Sequence variants of a minibinder against a lipocalin-like protein

The starting design was an 88-residue minibinder that sat against its target, a lipocalin-like domain-containing protein, mainly by way of its first beta strand, with neighbouring strands adding smaller contacts.

Target sequence: MKLLRLYALAALLGGTVLLPAAAPAQPPTQQAAAQALVGKWRHQTMLRTVDGQALPPQPSGGAGVAEFRSDGTWSMQGPGALSSGTYRWLDAKRIEQTLEQSTSEYEIGEASIRYVKIQGDHLTLTRVQDRKEMDKLMPPATPGTKRPDQMIVTNLFTRLPAD

Starting binder sequence: DFFPGYIFFFRKFKLVDGETEYVVTIANKKKLLFVTIEKDEKGNVVNLEVTVIGKPDEKLSREGLFKLLSQFLDKEQIEKVIKTVFGE

A model of the two together, with the target as the first chain:
């Protein structure tokens, strides 16, 4: 339970926001993606690849709801975990999420990139964490452990009905 | 090497309520072990959760689990983890 809350939070965590005051008109494909992302999404599964090795899928049992709003805000709520912030589109396939509030101190005030894939009622958010990002969370190496160089985290969601 | 053929590492998260969470990961292509350990500001374990996917094999050794987890947990707590991992 708590592990699923942590991974749901990590999937939506971000850093510092540097959005311009006035953005240019979005291309039609980006505009369609932006419209499709708005709404509520139930977390279903986390997939991870560590240094190229796929780990077994980790189902969440539907624990966790993300919401993306048309005003550029987002939130994520799960058992024992809350986070929220802002997001902006970088192109038709990527958003930059900034974490402004969280039950974890990690990455508050920071931005990170998520790859977005939407197919009807299915949302996939993918974050790539490099060695530098992972080192922020990992204590000094313990004998018999190896720090990974890369982790790819993919979160799978299903759309919730509009209220 | 505690767990030949496995990836293993841990991550540390500081929570806003003053607790610290450790997530220990031991995994390969077919098997996944997560041990989530929450400690209060005094270092007391206040939550311990174990998630196991797949069946353990001989390379996921009890001795290795004791060595790795003893930096986080006492003997009785490690024994509870081992019981869950091996279905005892």
């Amino acid at each position: 339970m708590k592990l699923l809350r942590l991974y749901a939070l990590a999937a939506l965590l971000g850093g510092t926001v540097l959005l311009p005051a006035a953005a240019p008109a979005q291309p039609p494909t980006q505009q369609a993606a932006a419209q499709a992302l708005v709404g509520k999404w139930r977390h279903q599964t986390m997939l991870r690849t560590v240094d190229g090795q796929a780990l077994p899928p980790q189902p969440s049992g539907g624990a966790g709801v993300a919401e993306f709003r048309s005003d550029g805000t987002w939130s994520m709520q799960g058992p024992g975990a809350l986070s929220s912030g802002t997001y902006r589109w970088l192109d038709a396939k990527r958003i930059e999420q900034t974490l402004e509030q969280s039950t974890s101190e990690y990455e508050i005030g920071e931005a990170s990139i998520r790859y977005v894939k939407i197919q009807g009622d299915h949302l996939t958010l993918t974050r790539v964490q490099d060695r530098k990002e992972m080192d922020k969370l990992m204590p000094p190496a313990t004998p018999g452990t190896k720090r990974p160089d890369q982790m790819i985290v993919t979160n799978l969601f299903t759309r919730l009905p509009a209220d | 090497d505690f767990f030949p053929g496995y990836i293993f590492f841990f991550r540390k998260f500081k929570l806003v309520d003053g607790e610290t969470e450790y997530v220990v990961t031991i995994a390969n292509k077919k098997k996944l072990l997560f041990v989530t350990i929450e400690k209060d500001e005094k270092g007391n374990v206040v939550n311990l959760e174990v998630t196991v996917i797949g069946k353990p094999d001989e390379k996921l050794s009890r001795e290795g689990l004791f060595k790795l987890l003893s930096q986080f947990l006492d003997k009785e707590q490690i024994e509870k983890v081992i019981k869950t991992v091996f279905g005892e």

Along that strand and the loop after it, binder Lys12, Lys14 and Val16 made backbone hydrogen bonds to target Leu137, Glu105 and Thr103, respectively, while several phenylalanines met nonpolar parts of the target. All structures and outcomes here are model predictions, untested by experiment. Each mutant was built on and compared with the baseline, the best design up to that point.

The first mutant combined Phe9 to Trp with Glu49 to Ile. Phe9, on the first strand, sat among target Val50, Met138, Pro148 and Met151, and Glu49, on the fourth, hydrogen-bonded to the backbone of target Met1 and Lys2. Predicted affinity was sharply reduced, and the baseline stayed. The binder could no longer be placed reliably on the target. Tryptophan may have been too large for that hydrophobic cluster, and an isoleucine side chain cannot hydrogen-bond, but the two effects were not separated.

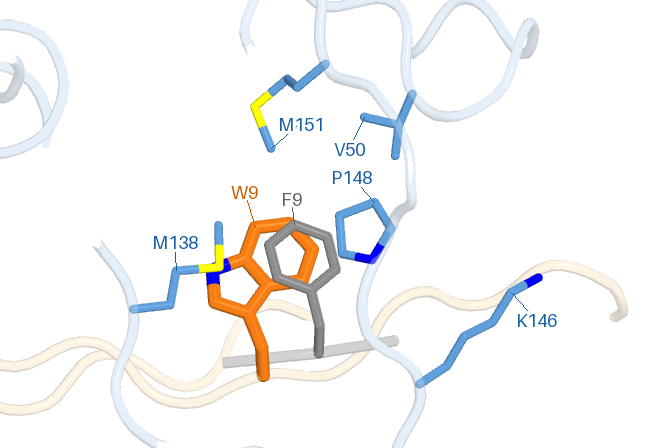
Binder Phe9 to Trp near target Val50, Met138, Pro148 and Met151, with the old side chain gray, the new one orange and target residues blue. The close-ups each come from a single predicted structure, whose polar contacts are dashed; the text counts only contacts that most of the models share.

Lys12 to Met changed a first-strand residue that bonded to the backbone of target Leu137 and leaned on Pro139. Computed affinity stood level with that of the baseline, so the mutation was not kept. Methionine preserved the hydrogen bond and lost the proline contact, suggesting that the backbone mattered more here than the side chain.

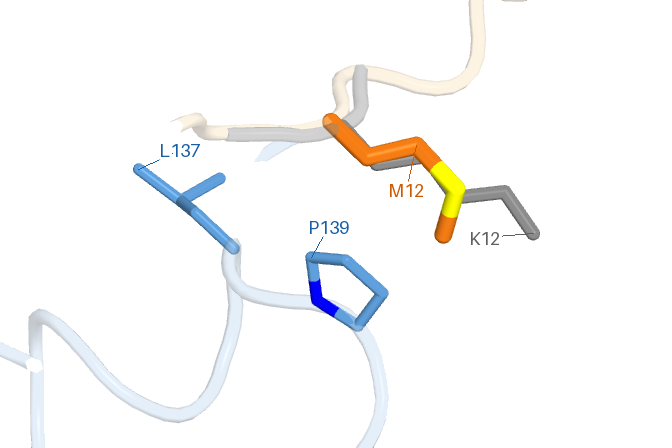
Binder Lys12 to Met, with target Leu137 and Pro139.

Phe9 to Tyr came with Ile53 to Gln. Phe9 occupied its hydrophobic cluster, while Ile53, on the fourth strand, only grazed target Pro56, Pro57 and Gln58. This binder was predicted to match the baseline and was set aside. Tyr9 kept the cluster contacts and hydrogen-bonded to target Arg48, Gln53 bonded to the backbone of target Pro57, and binder Phe34 lost contact with Arg48. The new hydrogen bonds may only have repaid the cost of taking polar groups out of water.

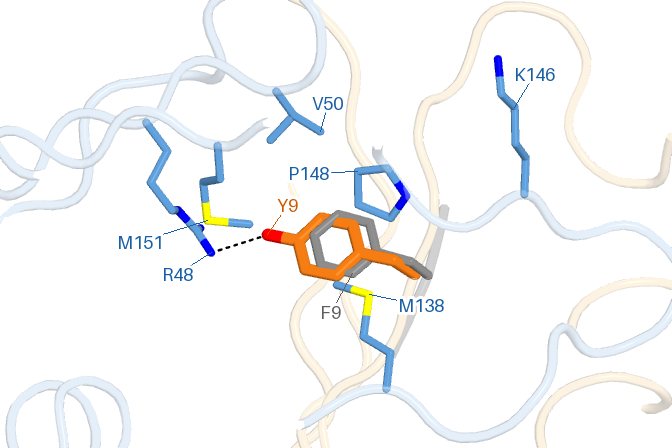
Binder Phe9 to Tyr, with target Arg48, Val50, Met138, Pro148 and Met151.

Next were Lys14 to Gln and Lys29 to Leu. Lys14 lay against target Glu105 and bonded to its backbone, and Lys29, in a loop, brushed target Gln53, Ala54 and Pro56. This variant was one to drop, with weaker predicted binding. Both new residues kept the old contacts, though binder Phe34 again parted from target Arg48. Removing a positive charge beside Glu105 is a plausible cause, but neither mutation was tried alone.

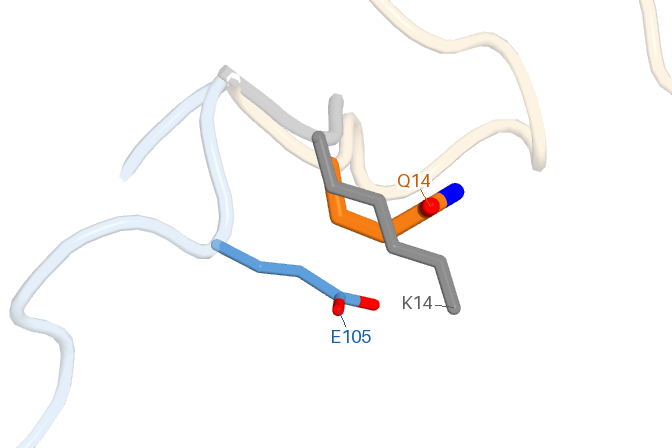
Binder Lys14 to Gln, with target Glu105.

Asn47 to Lys altered a fourth-strand residue in marginal contact with target Lys2. Modelled affinity was essentially unchanged, and Asn47 stayed. The longer side chain made fuller contact with Lys2, but bringing two lysines together probably offered little net benefit.

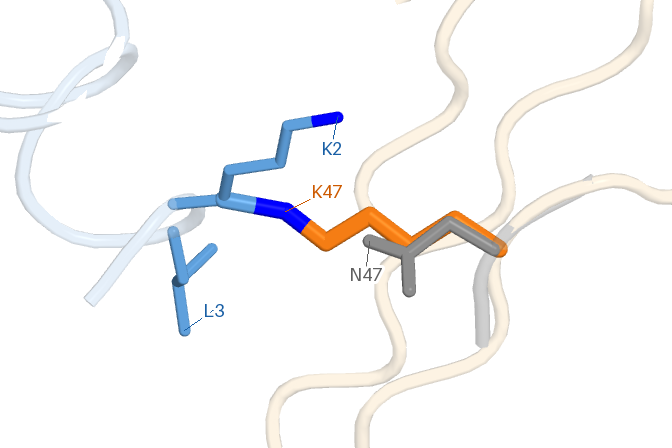
Binder Asn47 to Lys, with target Lys2 and Leu3.

Ile7 to Phe enlarged a first-strand residue that rested on target Val50 and Gln53. Expected affinity stood about where the baseline's did, so Ile7 was retained. The binder shifted, with Phe7 meeting target Val50, Asp51, Lys146 and Pro148, and binder Phe3 and Tyr6 gaining backbone bonds to target Gly144 and Lys146. Meanwhile binder Phe8 lost target Gly144, and Phe9 lost Val50 and Pro148. The gains and losses apparently cancelled.

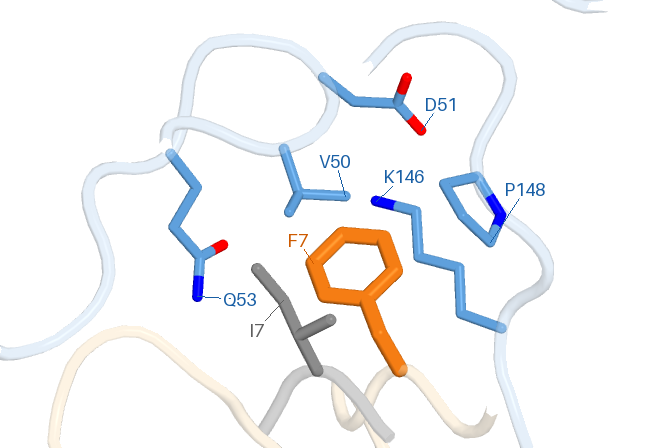
Binder Ile7 to Phe, with target Val50, Asp51, Gln53, Lys146 and Pro148.

Glu21 to Phe replaced a second-strand residue that had no consistent partner on the target. The mutant matched the baseline in predicted binding and was not carried forward. The ring reached target Arg5, while binder Phe34 lost its contact with target Arg48. The added contact may have been too peripheral to matter.

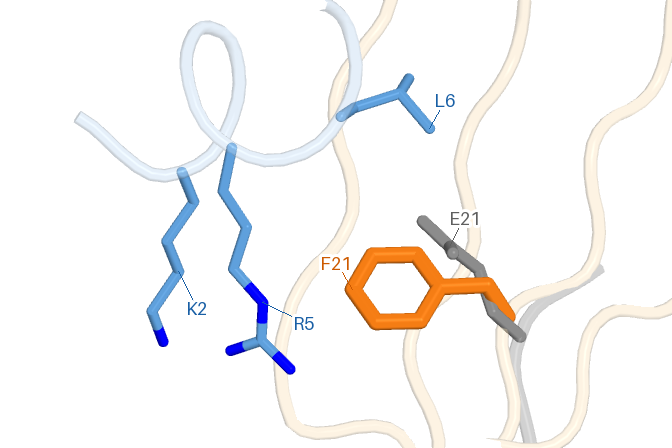
Binder Glu21 to Phe, with target Lys2, Arg5 and Leu6.

Phe10 to Met and Leu15 to Val both fell on the first strand, where Phe10 touched target Pro139 and Leu15 touched target Ser104. The variant was dropped, since it was predicted to bind far worse. No dependable bound arrangement emerged, leaving no new contacts to interpret. A shorter, beta-branched residue at position 15 might have disturbed the backbone bonds on either side, though the methionine could also have contributed.

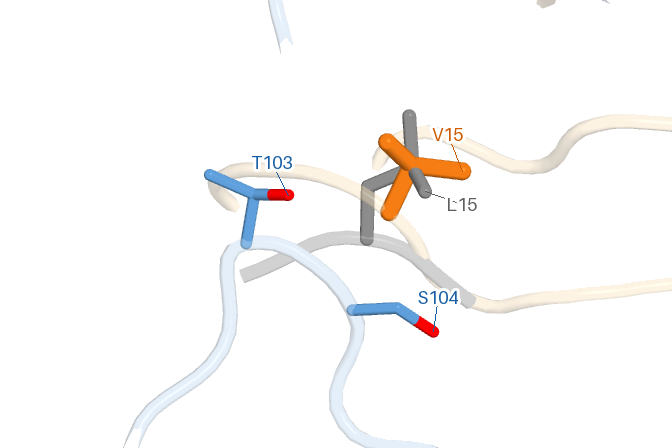
Binder Leu15 to Val, overlaid on the baseline's pose, with target Thr103 and Ser104.

Phe10 to Val was paired with Phe34 to Asp. Phe10 lay on target Pro139, and Phe34, on the third strand, lay against target Arg48 and Gln58. This binder was predicted to outbind the baseline by a wide margin and became the new baseline. Val10 still touched Pro139, and Asp34 formed a salt bridge with Arg48. Binder Arg11 now also sat close to Arg48, so the carboxylate may both have paired with the target's charge and eased repulsion between the arginines. Valine's preference for strands could have helped too, so the credit belongs to the pair.

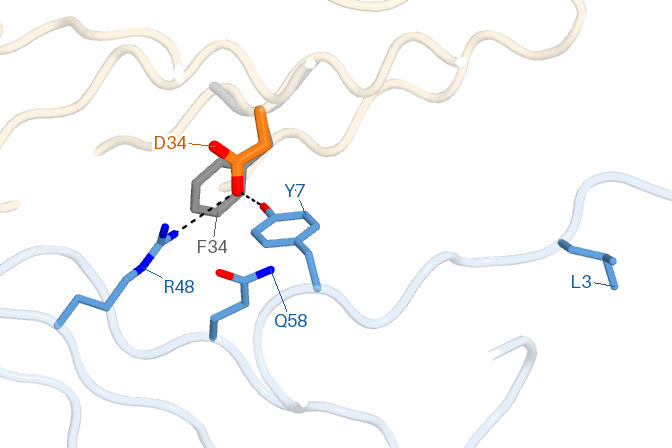
Binder Phe34 to Asp, with target Leu3, Tyr7, Arg48 and Gln58.

On that background came Phe8 to His and Ala27 to Val. Phe8, on the first strand, covered target Gly144 and Thr145, and Ala27, on the second, touched target Leu55. Computed affinity stood far below that of the baseline, and both mutations were discarded. His8 kept Thr145 and hydrogen-bonded to the Gly144 backbone, while Val27 still met Leu55, so the contacts did not explain the loss. Crowding at position 27 and partial burial of a polar histidine are both possibilities.

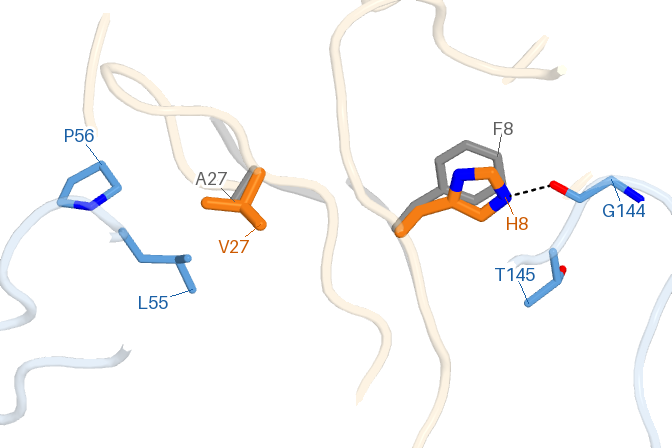
Binder Phe8 to His and Ala27 to Val, with target Leu55, Pro56, Gly144 and Thr145.

Thr36 to Val swapped a hydroxyl for a methyl at a third-strand position with no lasting target contact. The mutant was modelled as binding about as well as the baseline, which stayed in place. Val36 only skimmed target Leu4 and Tyr7, probably too lightly for the extra hydrophobicity to count.

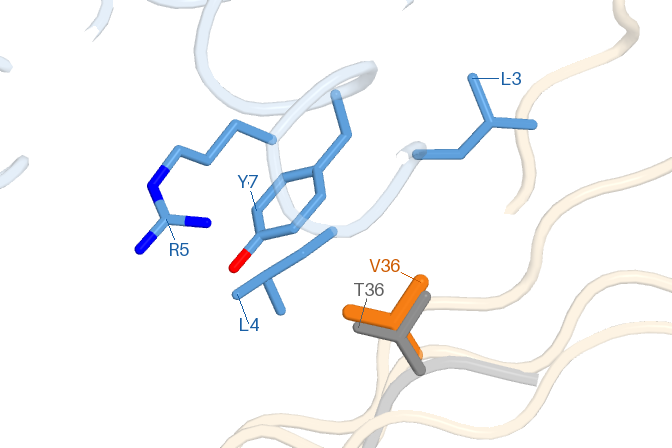
Binder Thr36 to Val, with target Leu3, Leu4, Arg5 and Tyr7.

Phe8 to Val removed the ring that lay over target Gly144 and Thr145. This variant was a keeper, with better predicted binding, and became the baseline. Val8 held on to Thr145 and gained a backbone hydrogen bond with target Lys146. The binder's helix also joined in, with Gln71 bonding to the backbone of target Pro143 and Phe72 touching target Thr142. The smaller, strand-favoring side chain likely let this target loop settle closer to the binder.

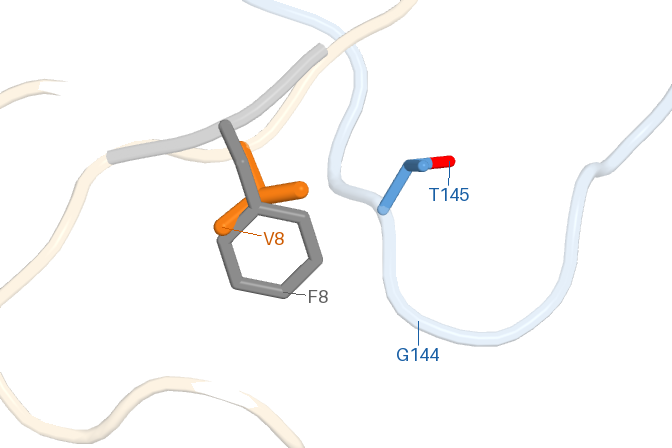
Binder Phe8 to Val, with target Gly144 and Thr145.

Phe2 to Leu and Val16 to Thr changed two loop residues. Phe2 rested on target Pro143 and Gly144, while Val16 touched target Thr103 and Glu105 and bonded to the Thr103 backbone. Predicted affinity was about the same, and neither was adopted. Thr16 added hydrogen bonds to the backbone of target Ser102 and Thr103, but Leu2 reached only Gly144, and binder Gln71 no longer nestled against Pro143. The mutations could have offset each other, or each could have done little.

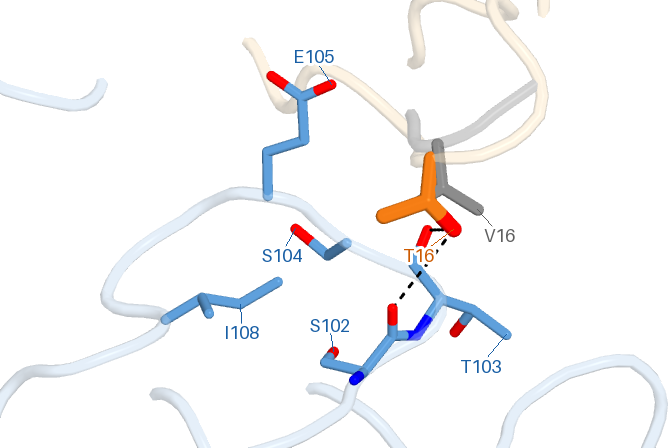
Binder Val16 to Thr, with target Ser102, Thr103, Ser104 and Glu105.

Phe2 to Leu was then made alone, again replacing the ring beside target Pro143 and Gly144. Modelled affinity stood level with that of the baseline, so Phe2 stayed. The same Pro143 contacts disappeared, implying that they were worth little and that Thr16 had not been compensating for any sizeable loss.

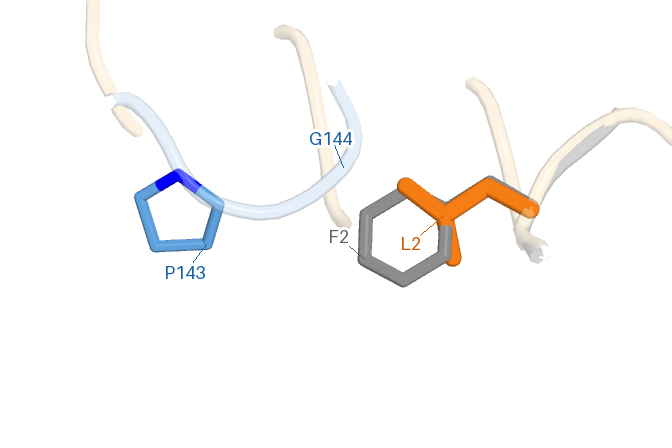
Binder Phe2 to Leu, with target Pro143 and Gly144.

Val16 to Thr was also combined with Glu49 to Lys. Val16 met target Thr103 and Glu105, while Glu49 by now hardly reached target Met1 and Lys2. The prediction was no gain and no loss, and the baseline remained. Thr16 added a hydrogen bond to the Thr103 backbone, and Lys49 just brushed target Tyr7. Tolerance of a charge reversal suggested that position 49 contributed little in this design.

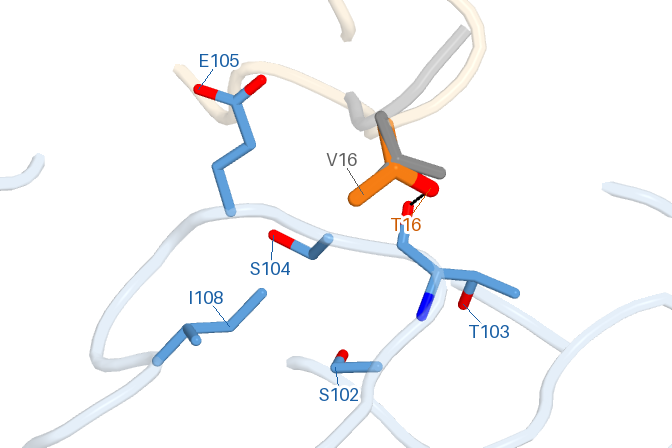
Binder Val16 to Thr, with target Thr103, Glu105 and nearby loop residues.

The best design overall carried Phe8 to Val, Phe10 to Val and Phe34 to Asp. It was predicted to bind far better than the start, with a confidently modelled interface.

Final binder sequence: DFFPGYIVFVRKFKLVDGETEYVVTIANKKKLLDVTIEKDEKGNVVNLEVTVIGKPDEKLSREGLFKLLSQFLDKEQIEKVIKTVFGE

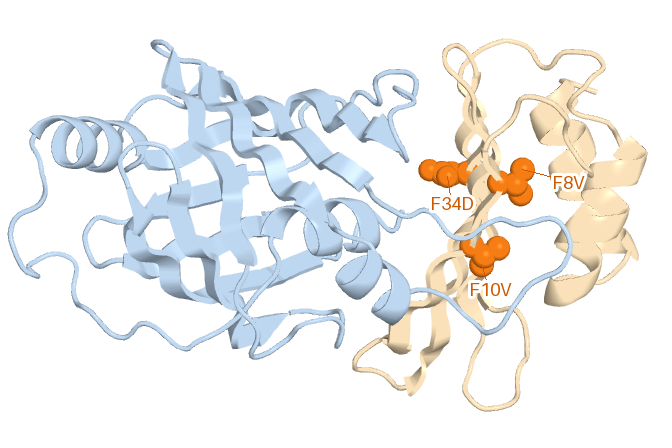
The whole final complex, with the target pale blue, the binder pale orange and side chains that differ from the start as orange spheres.

For this target, the predictions favor an extended binder strand that makes backbone hydrogen bonds from positions 8, 12, 14 and 16 to target Lys146, Leu137, Glu105 and Thr103. They favor compact valine at position 8, the only gain traced to a single mutation, and valine at 10 together with an aspartate at 34 facing target Arg48. Binder position 9 suits phenylalanine or tyrosine against target Val50, Pro148 and Met151.

The losses all came from paired mutations, so the cautions are less certain. The predictions favor keeping binder Lys14, which formed a salt bridge with target Glu105 in the final design, along with Leu15 and a small Ala27, and avoiding tryptophan at 9 or histidine at 8. Extra side-chain hydrogen bonds and added contacts with the target's N-terminal stretch brought no predicted benefit, so the fit of the first strand and charge pairing at target Arg48 appear to matter most.